Side-chain replacements in an antibody Fv against an HMA domain

The target is an HMA domain-containing protein from the Microgenomates group: MTTIIKLSNLTCPACQKVTQNRIGKISGVTEVKVDLVSGKAEINAGRVINNEEVTAALQGTPYQIV

The starting Fv, with VH and VL each numbered sequentially, is: VH: EVQLQQSGPELVKPGASVKMSCKASGYTFTKYDMHWVKQKPGQGLEWIGYIVTYDGIAKYNEKFKGKATLTSDKSSSTAYMELSSLASEDSAVYYCARPDGSGSFGYWGQGTLVTVSA VL: NIMMTQSPSSLAVSAGEKVTMSCKSSQSLLEEDFNINFLAWYQQKPGQSPKLLIYWGSNRESGVPDRFTGSGSGTDFTLTISSVQAEDLAVYYCHQLAPPQTFGGGTKLEIK

All structures and binding outcomes here are computer predictions, not laboratory measurements.

What happens when CDR-H3 gains a side chain through VH G103D?

Result: Predicted affinity increases. The glycine only grazes target T11, whereas the aspartate hydrogen-bonds to target T11 and Y63 and rests against P62 and Y63. It probably helps by supplying polar partners that glycine cannot offer. This variant becomes the running best.

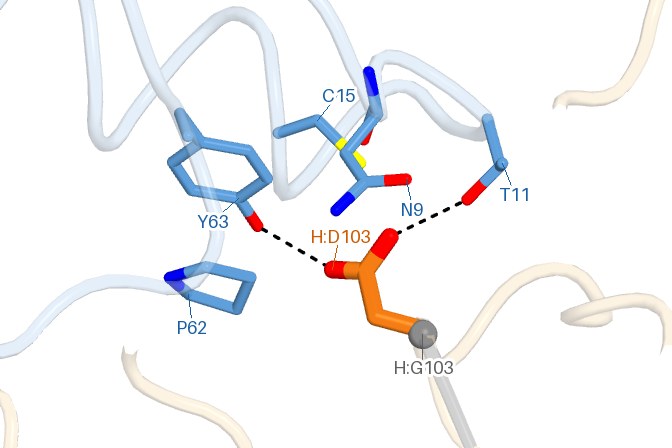
VH G103D, with the old residue in gray, the new in orange, and target N9, T11, C15, P62 and Y63 in blue. Only one of the repeated predictions is pictured each time, with dashes for its possible hydrogen bonds; the description keeps to bonds found in a majority of the models.

How does the running best respond to VH Y50N together with VL I36W?

Result: The variant is expected to be a much weaker binder. In CDR-H2, the tyrosine lies against target S8 and Q64 and hydrogen-bonds to both, while the shorter asparagine hardly reaches them. The tryptophan in CDR-L1 adds packing with target A14 and V18, but that apparently cannot make up the loss. Neither replacement is kept.

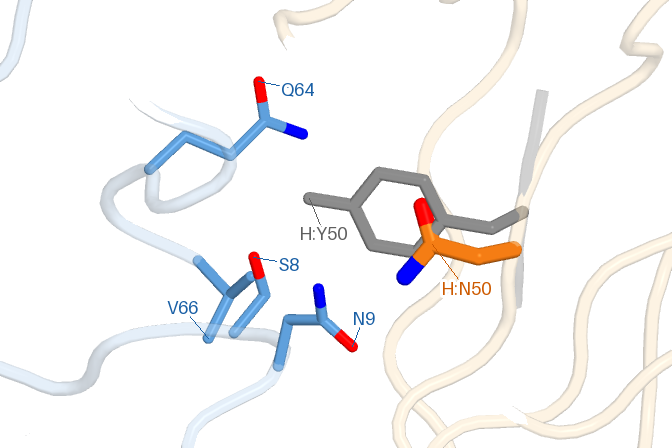
VH Y50N beside target S8, N9, Q64 and V66.

What about two replacements in CDR-L1, VL E31D and VL F34E?

Result: The pair is predicted to boost binding. VL D31 preserves the contact with target V18 and the salt bridge to R22. VL E34 lies against target K17 and V18, as the phenylalanine did, and takes over from VL D33 in hydrogen-bonding to target N21. Elsewhere, VH G101 gains a backbone hydrogen bond to target T11 and VL F38 reaches target V18, while VH D103 loses its packing with target Y63. Another acid may suit this lysine- and arginine-bearing helix, though neither replacement can be credited alone. Both enter the running best.

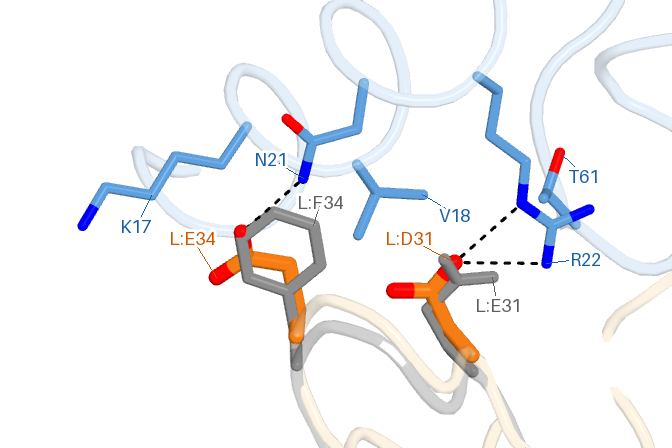
VL E31D and F34E with target K17, V18, N21 and R22.

What do two histidines do, as VH Y32H and VH K59H?

Result: Predicted affinity decreases sharply. VH H32 still meets target T11 and VH H59 still meets target V66, but the lysine's hydrogen bond to the backbone of target I65 disappears. VH H35, D55 and I57 also lose their respective contacts with target N9, K6 and V66, suggesting a wider loosening. The running best stands.

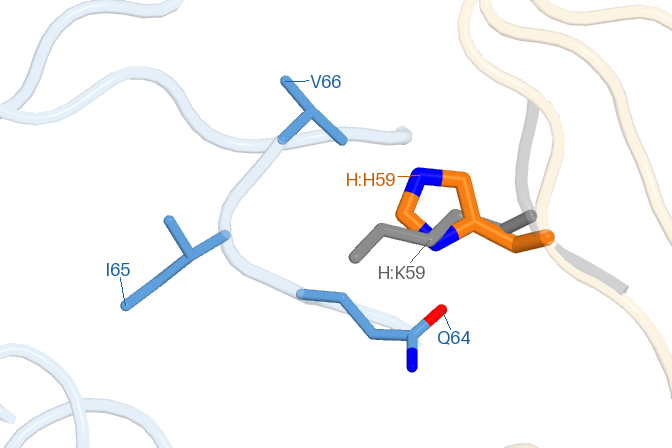
VH K59H near target Q64, I65 and V66.

Where does a variant with VL D31P and VL W56Y rank?

Result: It ranks far below the running best and is dropped. Proline gives up the salt bridge to target R22 and the packing with V18, and the smaller tyrosine in CDR-L2 only brushes target A14, where the tryptophan rested. VH G101 and D103 lose their hydrogen bonds to target T11 as well. Either replacement could be responsible.

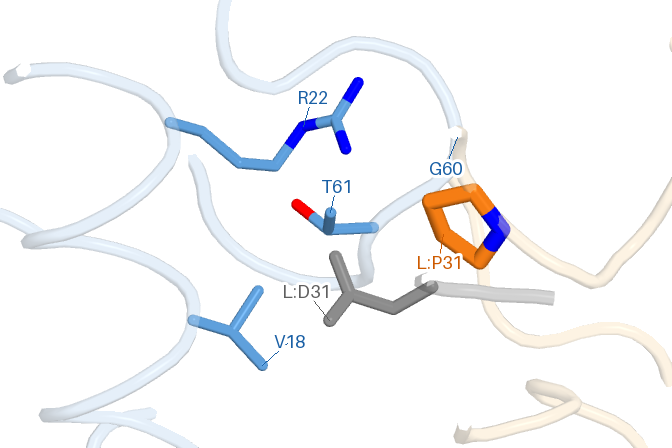
VL D31P with target V18, R22, G60 and T61.

Suppose CDR-H3 takes two aromatic residues, VH G101F and VH D103W. What follows?

Result: The variant is predicted to bind much more weakly. The tryptophan spreads over target A14, C15, P62 and Y63 and still hydrogen-bonds to Y63. However, both replaced positions lose their hydrogen bonds to target T11, and VH H35 loses its bond to target N9. Extra packing seems a poor exchange for these polar contacts, and the pair is discarded.

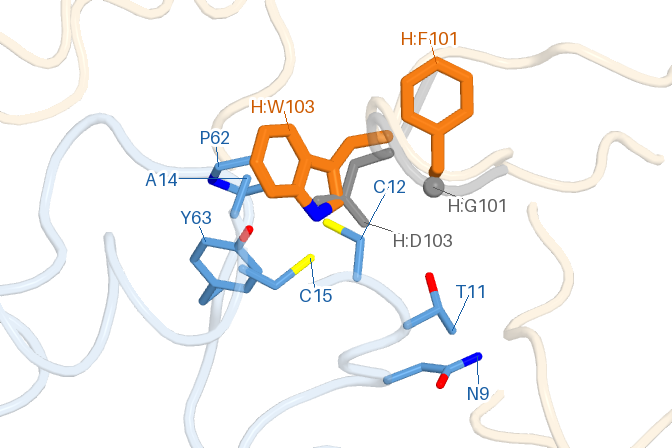
VH G101F and D103W among target T11, C12, A14, C15, P62 and Y63.

How does VH D103T fare alongside VL E34F?

Result: Predicted affinity decreases, so the running best is unchanged. Threonine sits against target P62 and Y63 but makes neither of the aspartate's hydrogen bonds, and VH G101 loses its bond to target T11. The restored phenylalanine covers target K17, V18 and N21, while VL D31 and F38 lose contact with V18. The missing bonds to T11 are a plausible cause, though the two replacements cannot be separated.

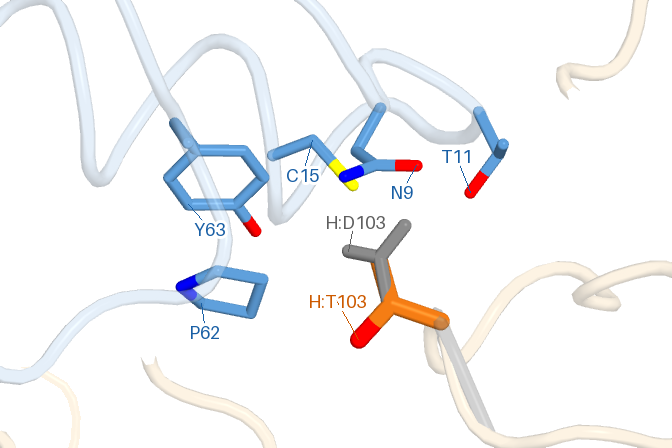
VH D103T beside target N9, T11, P62 and Y63.

What does VH Y50H do on its own?

Result: It is predicted to diminish binding greatly and is not kept. Histidine loses the tyrosine's packing and hydrogen bonds with target S8 and Q64. The bonds from VH H35 to target N9, and from VH G101 and D103 to target T11, go too. This single replacement isolates the position: the tyrosine's reach and hydroxyl appear to support neighboring contacts as well as its own.

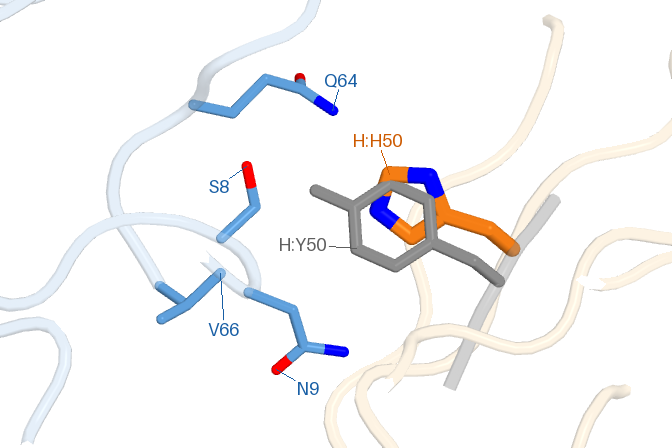
VH Y50H with target S8, N9, Q64 and V66.

What comes of pairing VH G101N with VL E34D?

Result: The variant ranks lower and is set aside. VL D34 retains the glutamate's contacts and adds a salt bridge to target K17. VH N101 touches target C12 but lacks the glycine's backbone hydrogen bond to target T11. Glycine may allow a loop shape that other residues disfavor, although either replacement could carry the cost.

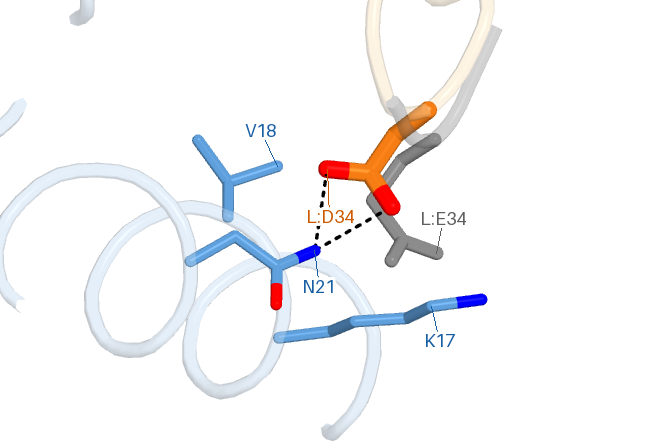
VL E34D facing target K17, V18 and N21.

And if the replacements are VL L30Y and VL L97H?

Result: A much weaker binder is expected, and neither is retained. Both leucine and tyrosine at VL position 30 only skim target R22, and the histidine in CDR-L3 meets target P62 as the leucine did. VH G101 loses its bond to target T11, but the contacts do not readily explain so large a drop.

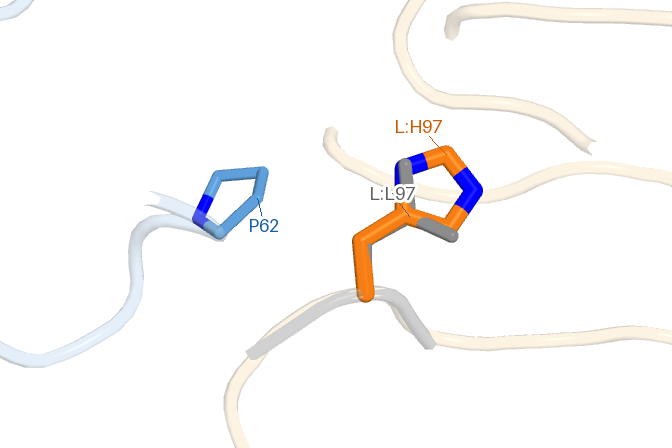
VL L97H next to target P62.

What is the effect of removing two negative charges through VH D55N and VH D100S?

Result: The variant is predicted to bind more tightly. VH N55 gives up the salt bridge to target K6, while VH S100 keeps the backbone hydrogen bond to target T11, which needs no acidic side chain. VH Y54 now settles against target K6, and VL W56 against target C12. This packing may outweigh the lost bridge, but the contribution of each replacement is unknown. Both are carried into the running best.

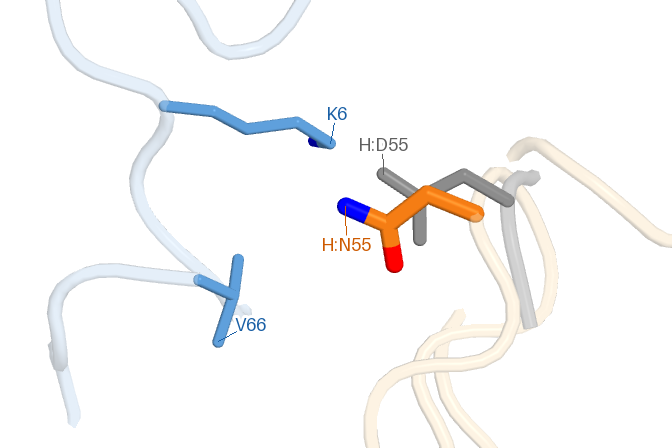
VH D55N near target K6 and V66.

How do VH Y50R and VL F38L perform together?

Result: The variant ranks far lower and is not adopted. In the running best, VH Y50 engages target S8 and Q64, and VL F38 spans target V18, T61, P62 and Y63. Losing both rings plausibly removes much support, but the variant cannot be placed reliably on the target, so its contacts are unknown.

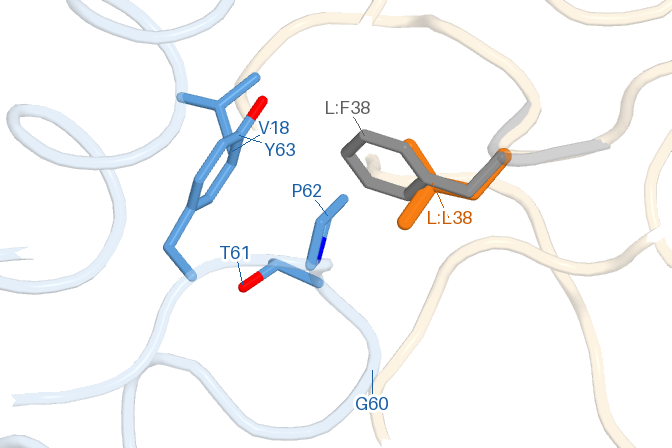
VL F38L, overlaid on the earlier design's pose, with target V18, T61, P62 and Y63.

What if an acid becomes an amide, with VL D31N alone?

Result: Predicted affinity is about the same. Asparagine stays against target V18 and exchanges the salt bridge to target R22 for a hydrogen bond. A polar partner for that arginine therefore seems sufficient, even without a charge. The running best keeps VL D31.

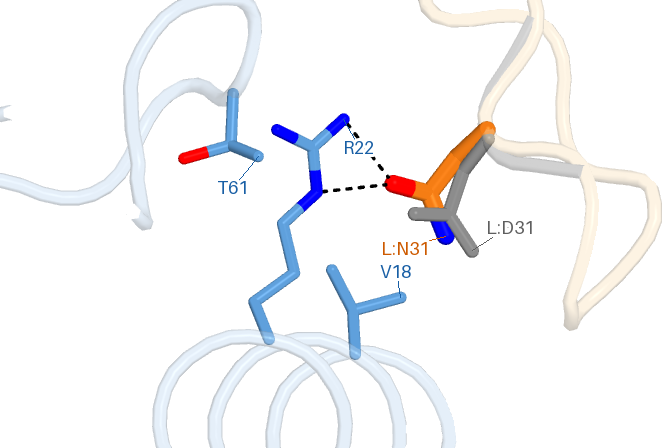
VL D31N beside target V18, R22 and T61.

Where do VH Y54E and VL E34L leave the design?

Result: It ranks roughly level with the running best, which stays as it is. VH E54 forms a salt bridge with target K6 in place of the tyrosine's packing. VL L34 still lies against target K17 and V18 but cannot hydrogen-bond to N21. Both positions may be tolerant, or a gain at one may cancel a loss at the other.

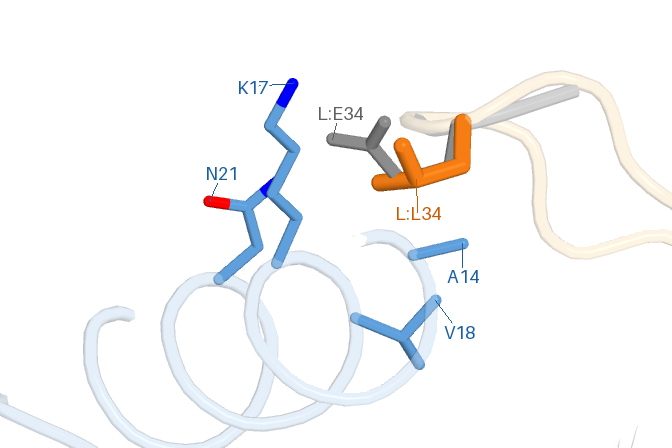
VL E34L with target A14, K17, V18 and N21.

What happens when VH Y32Q accompanies VL F38L?

Result: Predicted affinity decreases steeply, and the pair is rejected. The replacements remove one ring from target T11 and another from the target patch of V18, T61, P62 and Y63. The modelled complex is too uncertain to show new contacts. Both variants containing VL F38L behave this way, which casts suspicion on it, though it is never tested alone.

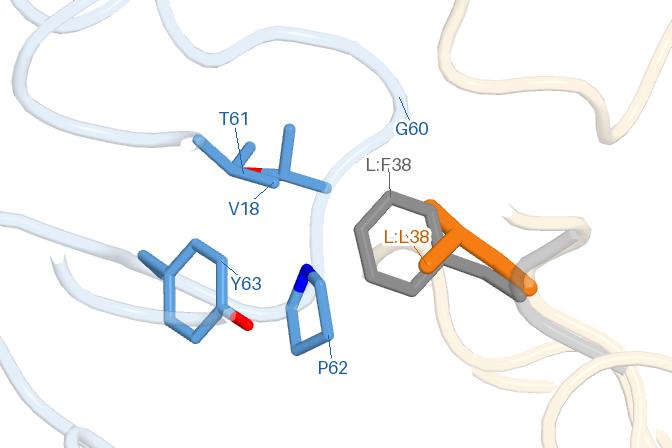
VL F38L in this variant, superimposed on the earlier design's pose, near target V18, G60, T61, P62 and Y63.

The overall best carries VH D55N, D100S and G103D with VL E31D and F34E, and is expected to be a much stronger binder than the starting Fv: VH: EVQLQQSGPELVKPGASVKMSCKASGYTFTKYDMHWVKQKPGQGLEWIGYIVTYNGIAKYNEKFKGKATLTSDKSSSTAYMELSSLASEDSAVYYCARPSGSDSFGYWGQGTLVTVSA VL: NIMMTQSPSSLAVSAGEKVTMSCKSSQSLLDEDENINFLAWYQQKPGQSPKLLIYWGSNRESGVPDRFTGSGSGTDFTLTISSVQAEDLAVYYCHQLAPPQTFGGGTKLEIK

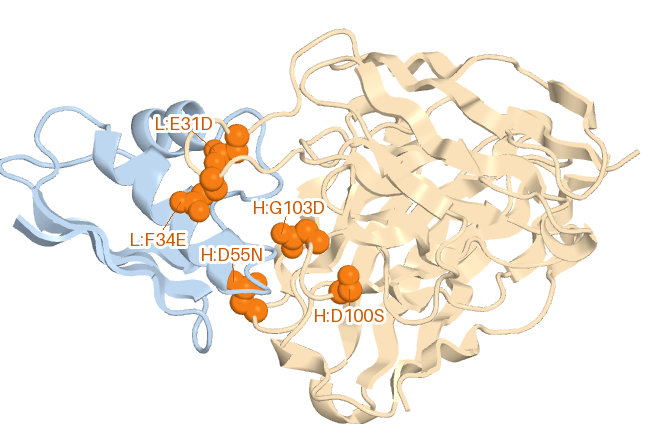
The final complex, with the target in pale blue, the binder in pale orange, and side chains that differ from the start as orange spheres.

What, then, does this target want from a binder? The predictions favor hydrogen bonds to its two loop segments around T11 and Y63. The clearest evidence is for aspartate at VH position 103, linking target T11 and Y63, and tyrosine at VH position 50, linking target S8 and Q64. VH H35, S100 and G101 extend this network to target N9 and T11, and VH K59 reaches the backbone of target I65.

Around those bonds, the favored designs keep aromatic or nonpolar packing: VL F38 across target V18 and T61 to Y63, VL L97 at target P62, VL W56 at target A14, and VH Y32 at target T11. The evidence for these comes only from paired replacements. Along the target helix, an acid or an amide at VL position 31 serves target R22, and glutamate suits VL position 34, although leucine may also do.

The predictions argue against replacing VH Y50, shrinking VL F38, putting proline at VL position 31, or trading the CDR-H3 hydrogen bonds for bulk. They also give little reason to chase salt bridges, since those to target K6 and R22 appear dispensable when other contacts take their place.